# Tuning a helical minibinder against a Treponema DUF5348 protein

The target is a DUF5348 domain-containing protein from Treponema, and the starting design is a 63-residue minibinder that meets it with two helices. Nothing here has been assayed: all structures and effects on binding are a model's predictions.

Target sequence: MAKETITGQLTFDINSGKFWITEAEEGAPLTSLEFGDTFEVFCNGKWVETGIEITNDDEGNLLFKLKNTNFAGILDGLEVRQEIQKP

Starting binder: NRELLRMLLKRLNDAQVIYVFVANGLGPAAFLSEKEKEEKIKKYAKIIRDIRKEIKEVKRALQ

In silico complex, binder last:
């Protein structure tokens, strides 16, 4: 098949300044995620289509959030996956 | 110690947001020189690294 699913944990990488899918805590980086990219997060027993956005809390402080979910703030450690097309 | 963890997670969030803004030239960071950007990226990378270490220690203490 031309598609491949990359599954792992969401991690903020301080070397690149990007969010990544990694194999495990302290594991190898698998693929980077950009603002505007879609992927899935495991939430309440199911996979939810999502993306990373910046939003405000009730006090006006900026935080990262996953679209279509209540995950906000520190996103590290969430189980995520993304389907990619092999060239 | 749950309250300490909560405070550390807030500090981590704030540092990560600043890092992203500096790295991408967003908001006030649009007016920084390349040297100033490099200095701030180094600073916040260290802050994030230190906070992550503290979070690991607090989580271990909660077990």
């Amino acid at each position: 098949m031309a598609k491949e699913t990359i599954t792992g944990q969401l991690t903020f990488d301080i070397n690149s300044g990007k969010f990544w899918i990694t194999e495990a805590e302290e594991g190898a980086p698998l693929t980077s995620l950009e603002f505007g990219d879609t992927f899935e997060v495991f939430c309440n027993g199911k996979w939810v289509e999502t993306g990373i956005e910046i939003t405000n809390d009730d006090e006006g402080n900026l935080l990262f959030k996953l679209k279509n979910t209540n995950f906000a703030g520190i996103l590290d450690g969430l189980e995520v996956r993304q389907e990619i097309q092999k060239p | 110690n749950r309250e300490l963890l909560r405070m550390l997670l807030k500090r981590l969030n704030d540092a990560q947001v600043i890092y992203v803004f500096v790295a991408n030239g967003l908001g006030p960071a649009a007016f920084l020189s390349e040297k100033e950007k490099e200095e701030k990226i180094k600073k916040y990378a260290k802050i994030i690294r230190d906070i992550r270490k503290e979070i690991k220690e607090v989580k271990r203490a909660l077990q």

The binder's first helix lays L12, Q16, V17, V20 and F21 across a hydrophobic surface made of target F12, F35, I54, L62, F64 and I74. Binder N13 and Y19 hydrogen-bond to the target backbone at L62 and I14, respectively. From the second helix, I48 and R49 rest against target I14, while R52 and K56 form salt bridges with target D76 and E26.

Each round is compared with the baseline, the best design up to that point. All substitutions are in the binder.

## Round 1: Q16→I

Q16→I is predicted to be harmless, with no clear gain. Glutamine lies against target F12, and isoleucine keeps that contact while also reaching target F64. Extra hydrophobic contact here apparently adds little, and the baseline keeps Q16.

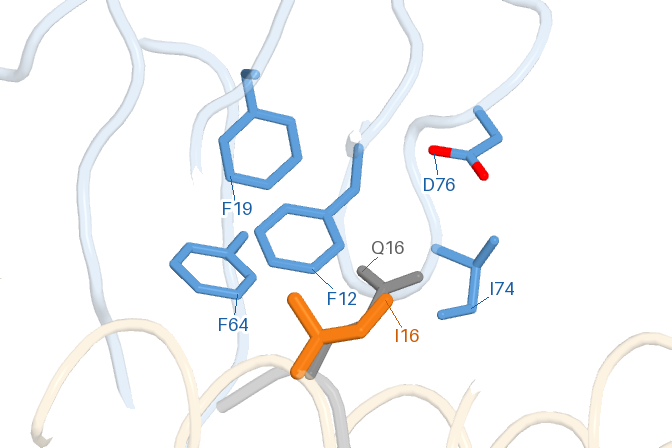
Q16→I near target F12 and F64, with the old side chain gray, the new one orange and target residues blue. In every panel, a dashed line is a polar contact in that particular model; the description keeps to bonds found in a majority of the models.

## Round 2: N13→M/Q16→K

Together, N13→M/Q16→K are predicted to impair binding severely. In the baseline, N13 bonds to the backbone of target L62 and touches target L63 and I74, while Q16 meets target F12. The variant cannot be placed reliably, so its contacts are unknown. Methionine's lack of a hydrogen-bonding amide and lysine's charge are both plausible causes.

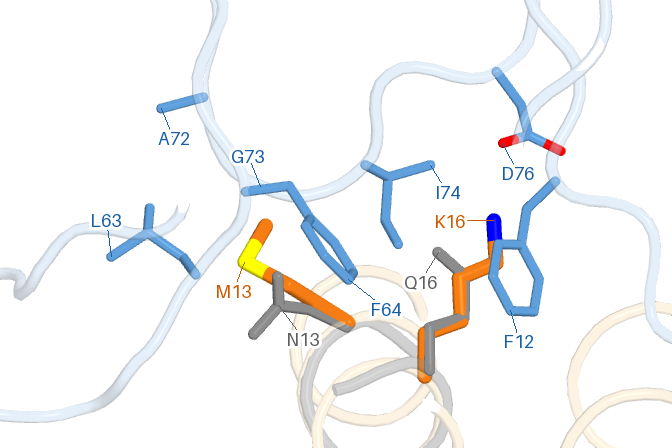
N13→M/Q16→K laid onto the baseline pose, near target F12, L63 and I74.

## Round 3: L9→V/N13→T

The pair L9→V/N13→T is predicted to be harmful. Binder L9 only grazes target I74 beforehand, whereas N13 holds a backbone hydrogen bond. Threonine may not reach that partner, and both new residues are β-branched, which helices tend to disfavor. With no dependable pose, these explanations remain guesses.

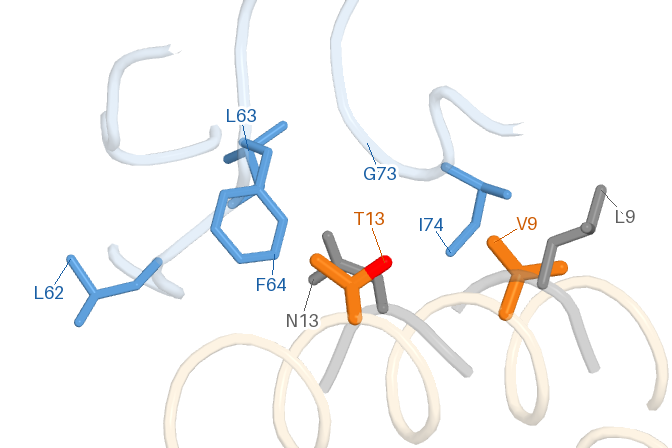
L9→V/N13→T beside target L62, L63 and I74.

## Round 4: Q16→R

On its own, Q16→R is predicted to impair binding. The variant's placement is uncertain, but since glutamine and isoleucine both sit acceptably against target F12, a long, charged side chain may be a poor match for that spot. The starting design remains the baseline.

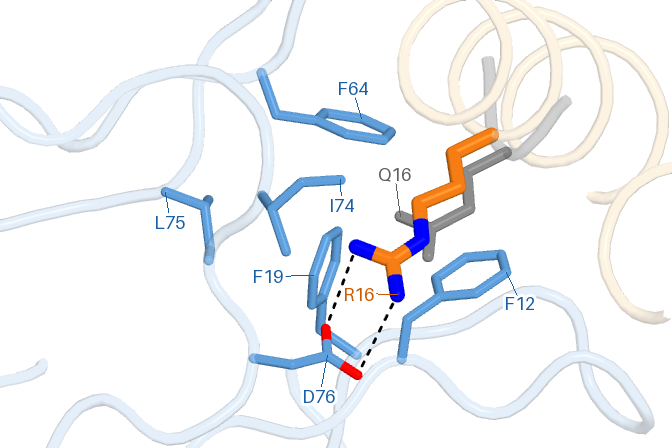
Q16→R among target F12, F64 and D76.

## Round 5: V17→I

V17→I is predicted to improve binding. Valine contacts target L62 and F64, and isoleucine extends this to target I54 and L63. One additional carbon probably fills the hydrophobic space along these strands more completely. I17 joins the baseline.

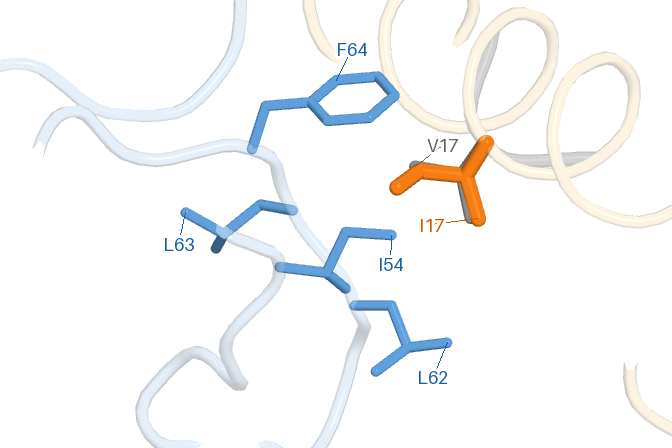
V17→I with target I54, L62, L63 and F64.

## Round 6: N13→M/Q16→R

N13→M/Q16→R is predicted to be very harmful and is set aside. It removes the amide that bonds to target L62 and puts a charge where Q16 now touches target F12 and F64. No trustworthy pose emerges. Arginine was unfavorable alone in round 4, but methionine's share is not isolated.

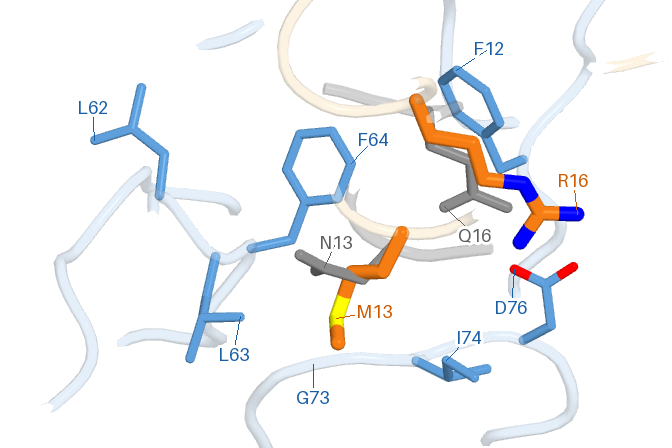
N13→M/Q16→R near target F12, L62, L63 and F64.

## Round 7: Y19→G/V20→F

Combining Y19→G/V20→F is predicted to be helpful. Glycine gives up tyrosine's packing against target F12, I14 and G17, along with its hydrogen bond. Binder F20 retains valine's contacts with target F12, F35 and F64 and adds target I54.

Elsewhere, binder Q16 and N24 gain hydrogen bonds to target D76 and the backbone of target G17, and binder N13 regains target I74. Binder I17 and R49 lose touch with target I54 and I14, respectively. Removing one ring while adding another may let the helix settle better, though neither substitution can take sole credit. Both are carried forward.

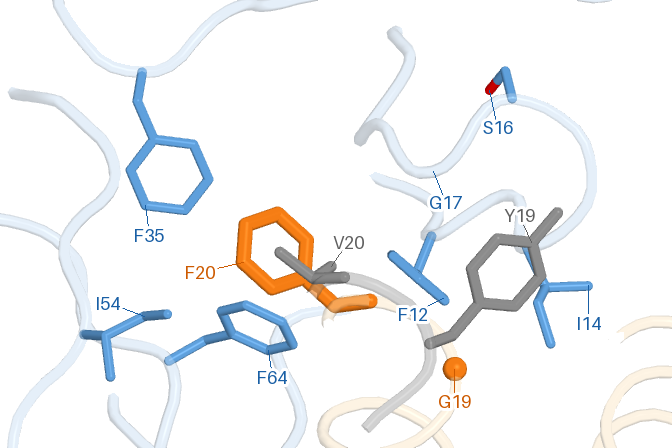
Y19→G/V20→F with target F12, I14, F35, I54 and F64.

## Round 8: I41→M/R52→H

I41→M/R52→H is predicted to impair binding. Either residue at position 41 touches target I14, which binder A45 now meets too. Histidine, however, loses both of arginine's interactions: the salt bridge with target D76 and a hydrogen bond to the backbone of target F12. This shorter, mostly neutral side chain is the likelier cause, and neither change is kept.

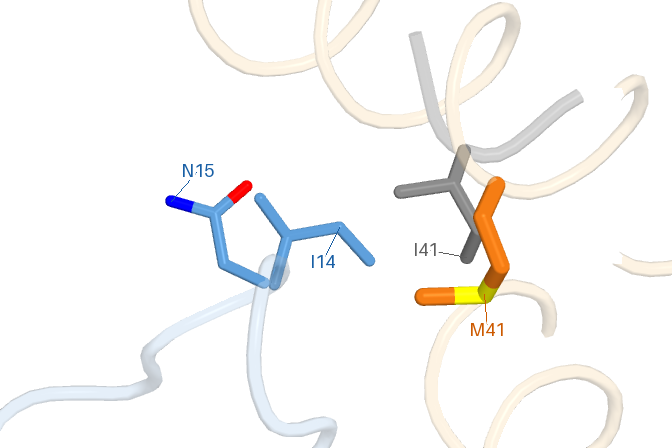
I41→M beside target I14 and N15.

## Round 9: N13→H/N24→W

The substitutions N13→H/N24→W are predicted to be strongly harmful. Histidine bonds to the target backbone at F64 instead of L62 and adds contact with target G73. Tryptophan preserves the bond to target G17 and leans on target G17 and K18. These added contacts do not explain the decline, although the larger rings may fit awkwardly. Both asparagines stay.

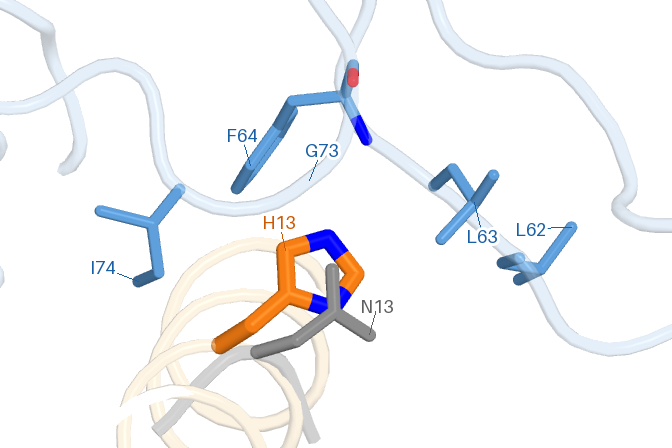
N13→H among target L62, F64, G73 and I74.

## Round 10: I17→V

Reverting with I17→V is predicted to be harmful. Valine still meets target L62 and F64 but no longer reaches target L63. Isoleucine's extra carbon thus seems to matter with binder F20 present as well, and I17 remains.

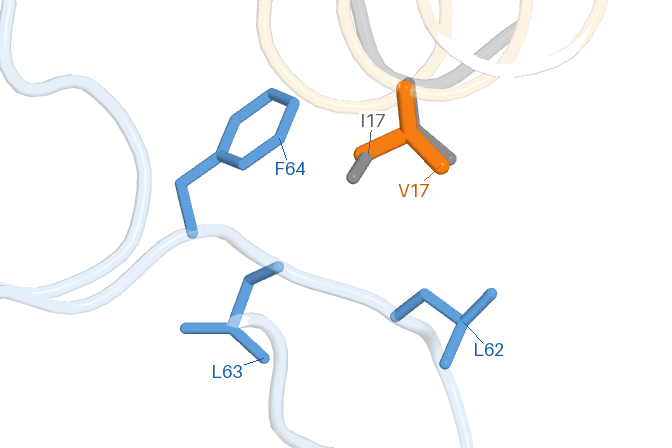
I17→V next to target L62, L63 and F64.

## Round 11: G19→I

G19→I is predicted to impair binding greatly. Isoleucine presses against target F12 and I14, which glycine only brushes, and binder A23, A45 and R49 gain contacts. Meanwhile, binder Q16 loses its bond to target D76, and binder L9 and N13 part from target I74. In this F20 background, a branched side chain at 19 may disturb how the helix sits. The baseline keeps glycine.

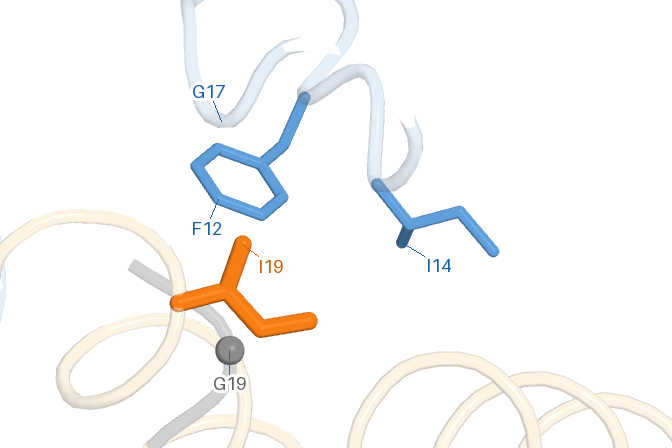
G19→I near target F12, I14 and G17.

## Round 12: N1→S/R52→K

N1→S/R52→K is predicted to improve binding. Position 1 makes no lasting contact with the target in either form. Lysine keeps the salt bridge to target D76 but drops the backbone bond to target F12, while binder N13 and I48 lose contact with target I74 and F12, respectively. The contacts leave the gain unexplained, though they suggest arginine's backbone bond is dispensable. Both substitutions enter the baseline.

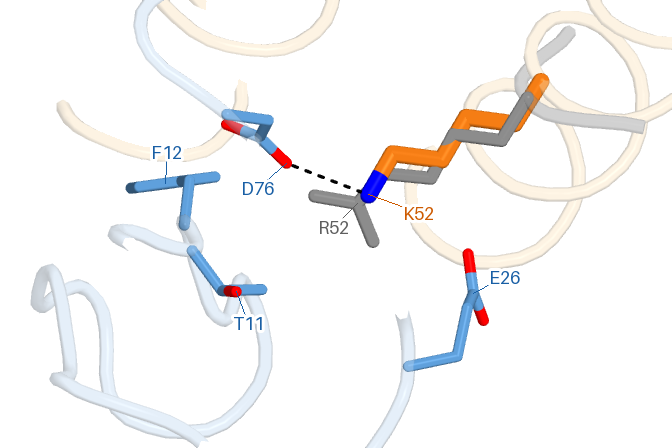
R52→K with target F12, E26 and D76.

## Round 13: K10→G

K10→G is predicted to leave binding about unchanged. Lysine only skims target N61, and glycine has no stable contact, so little appears to be at stake. K10 is retained.

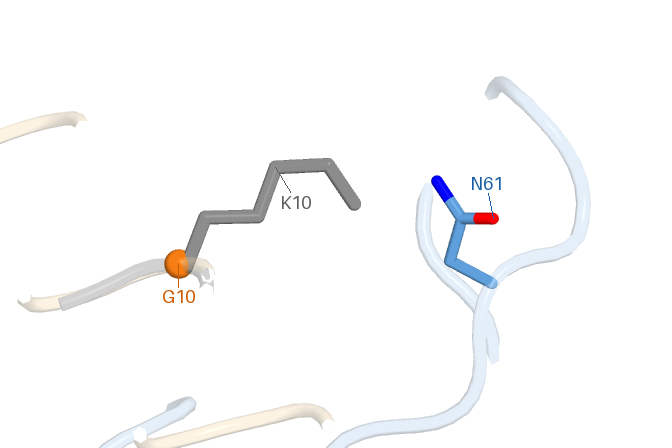
K10→G beside target N61.

## Round 14: F20→Y

The substitution F20→Y is predicted to be harmless. Both rings contact target F12, F35, I54 and F64, suggesting that the ring does the work and the hydroxyl is merely tolerated. With no clear advantage, the baseline keeps F20.

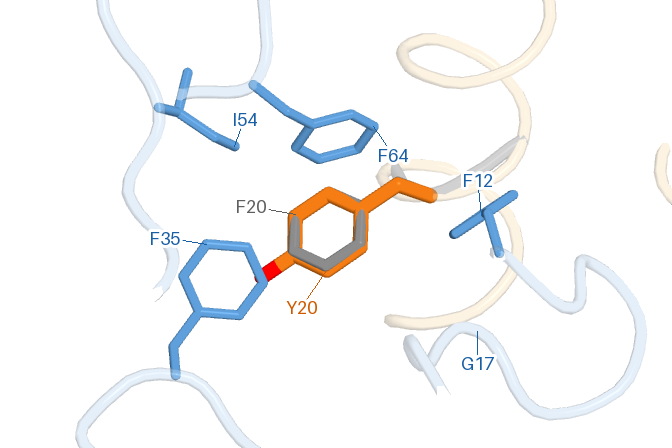
F20→Y among target F12, F35, I54 and F64.

## Round 15: K10→L/A23→G

K10→L/A23→G is predicted to be very harmful and is not kept. Leucine loses a faint contact with target N61. Binder A23 lightly touches target I14 and G17, and glycine grazes only the latter. Such small changes do not account for the result, but another glycine one turn from binder G19 might destabilize the helix.

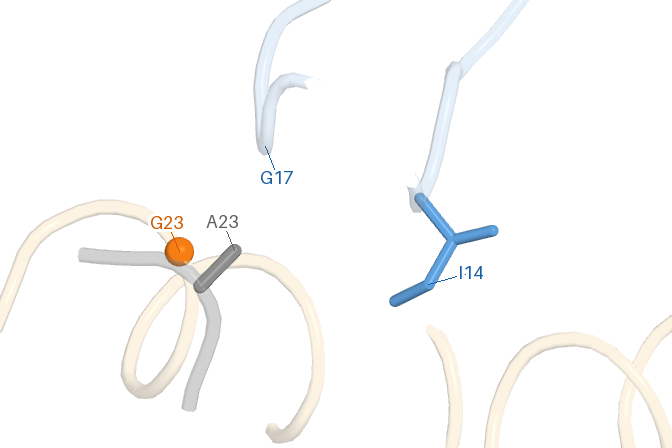
A23→G near target I14 and G17.

## Round 16: K10→M/K52→F

Introducing K10→M/K52→F is predicted to impair binding sharply. Neither new side chain holds a contact with the target, and the salt bridge to target D76 disappears. The binder shifts, separating its N13 from target L63 and its I48 from target I14. Because position 10 tolerates glycine, the lost charge at 52 is the stronger suspect. The baseline stands.

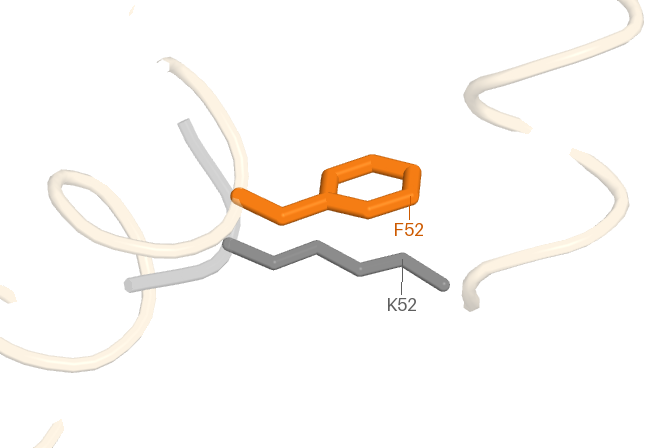
K52→F, with the earlier binder laid onto the new pose.

## The final design

The best design is the baseline from round 12, carrying N1→S/V17→I/Y19→G/V20→F/R52→K. It is predicted to bind far better than the start, and its interface is modelled with confidence.

Final binder: SRELLRMLLKRLNDAQIIGFFVANGLGPAAFLSEKEKEEKIKKYAKIIRDIKKEIKEVKRALQ

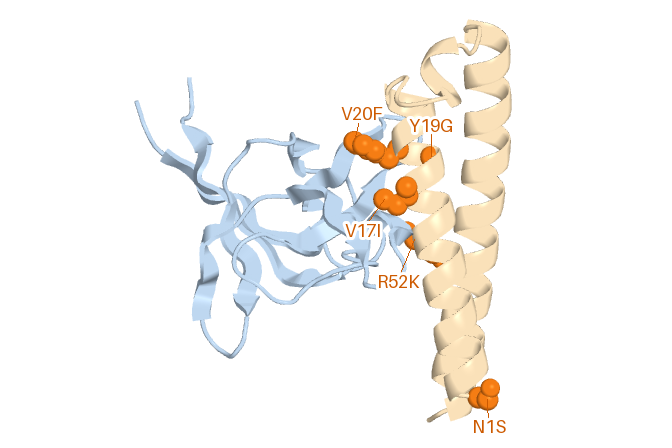
The final complex, with the target pale blue, the binder pale orange and side chains that differ from the start as orange spheres.

## What this target wants

The predictions favor a helix that fills the target's hydrophobic surface: isoleucine at binder position 17 against target L62, L63 and F64, and phenylalanine or tyrosine at 20 against target F12, F35, I54 and F64. Beside that ring, glycine at 19 is much preferred to isoleucine.

Neutral amides border this core, with binder N13 and N24 bonding to the target backbone and binder Q16 to target D76. The second helix covers target I14 with I41 and I48, and pairs its K52 and K56 with target D76 and E25.

The predictions argue against arginine at 16 and valine at 17. Variants that replace N13, remove the positive charge at 52, or put glycine at 23 or tryptophan at 24 also fare poorly, although those warnings all come from paired substitutions.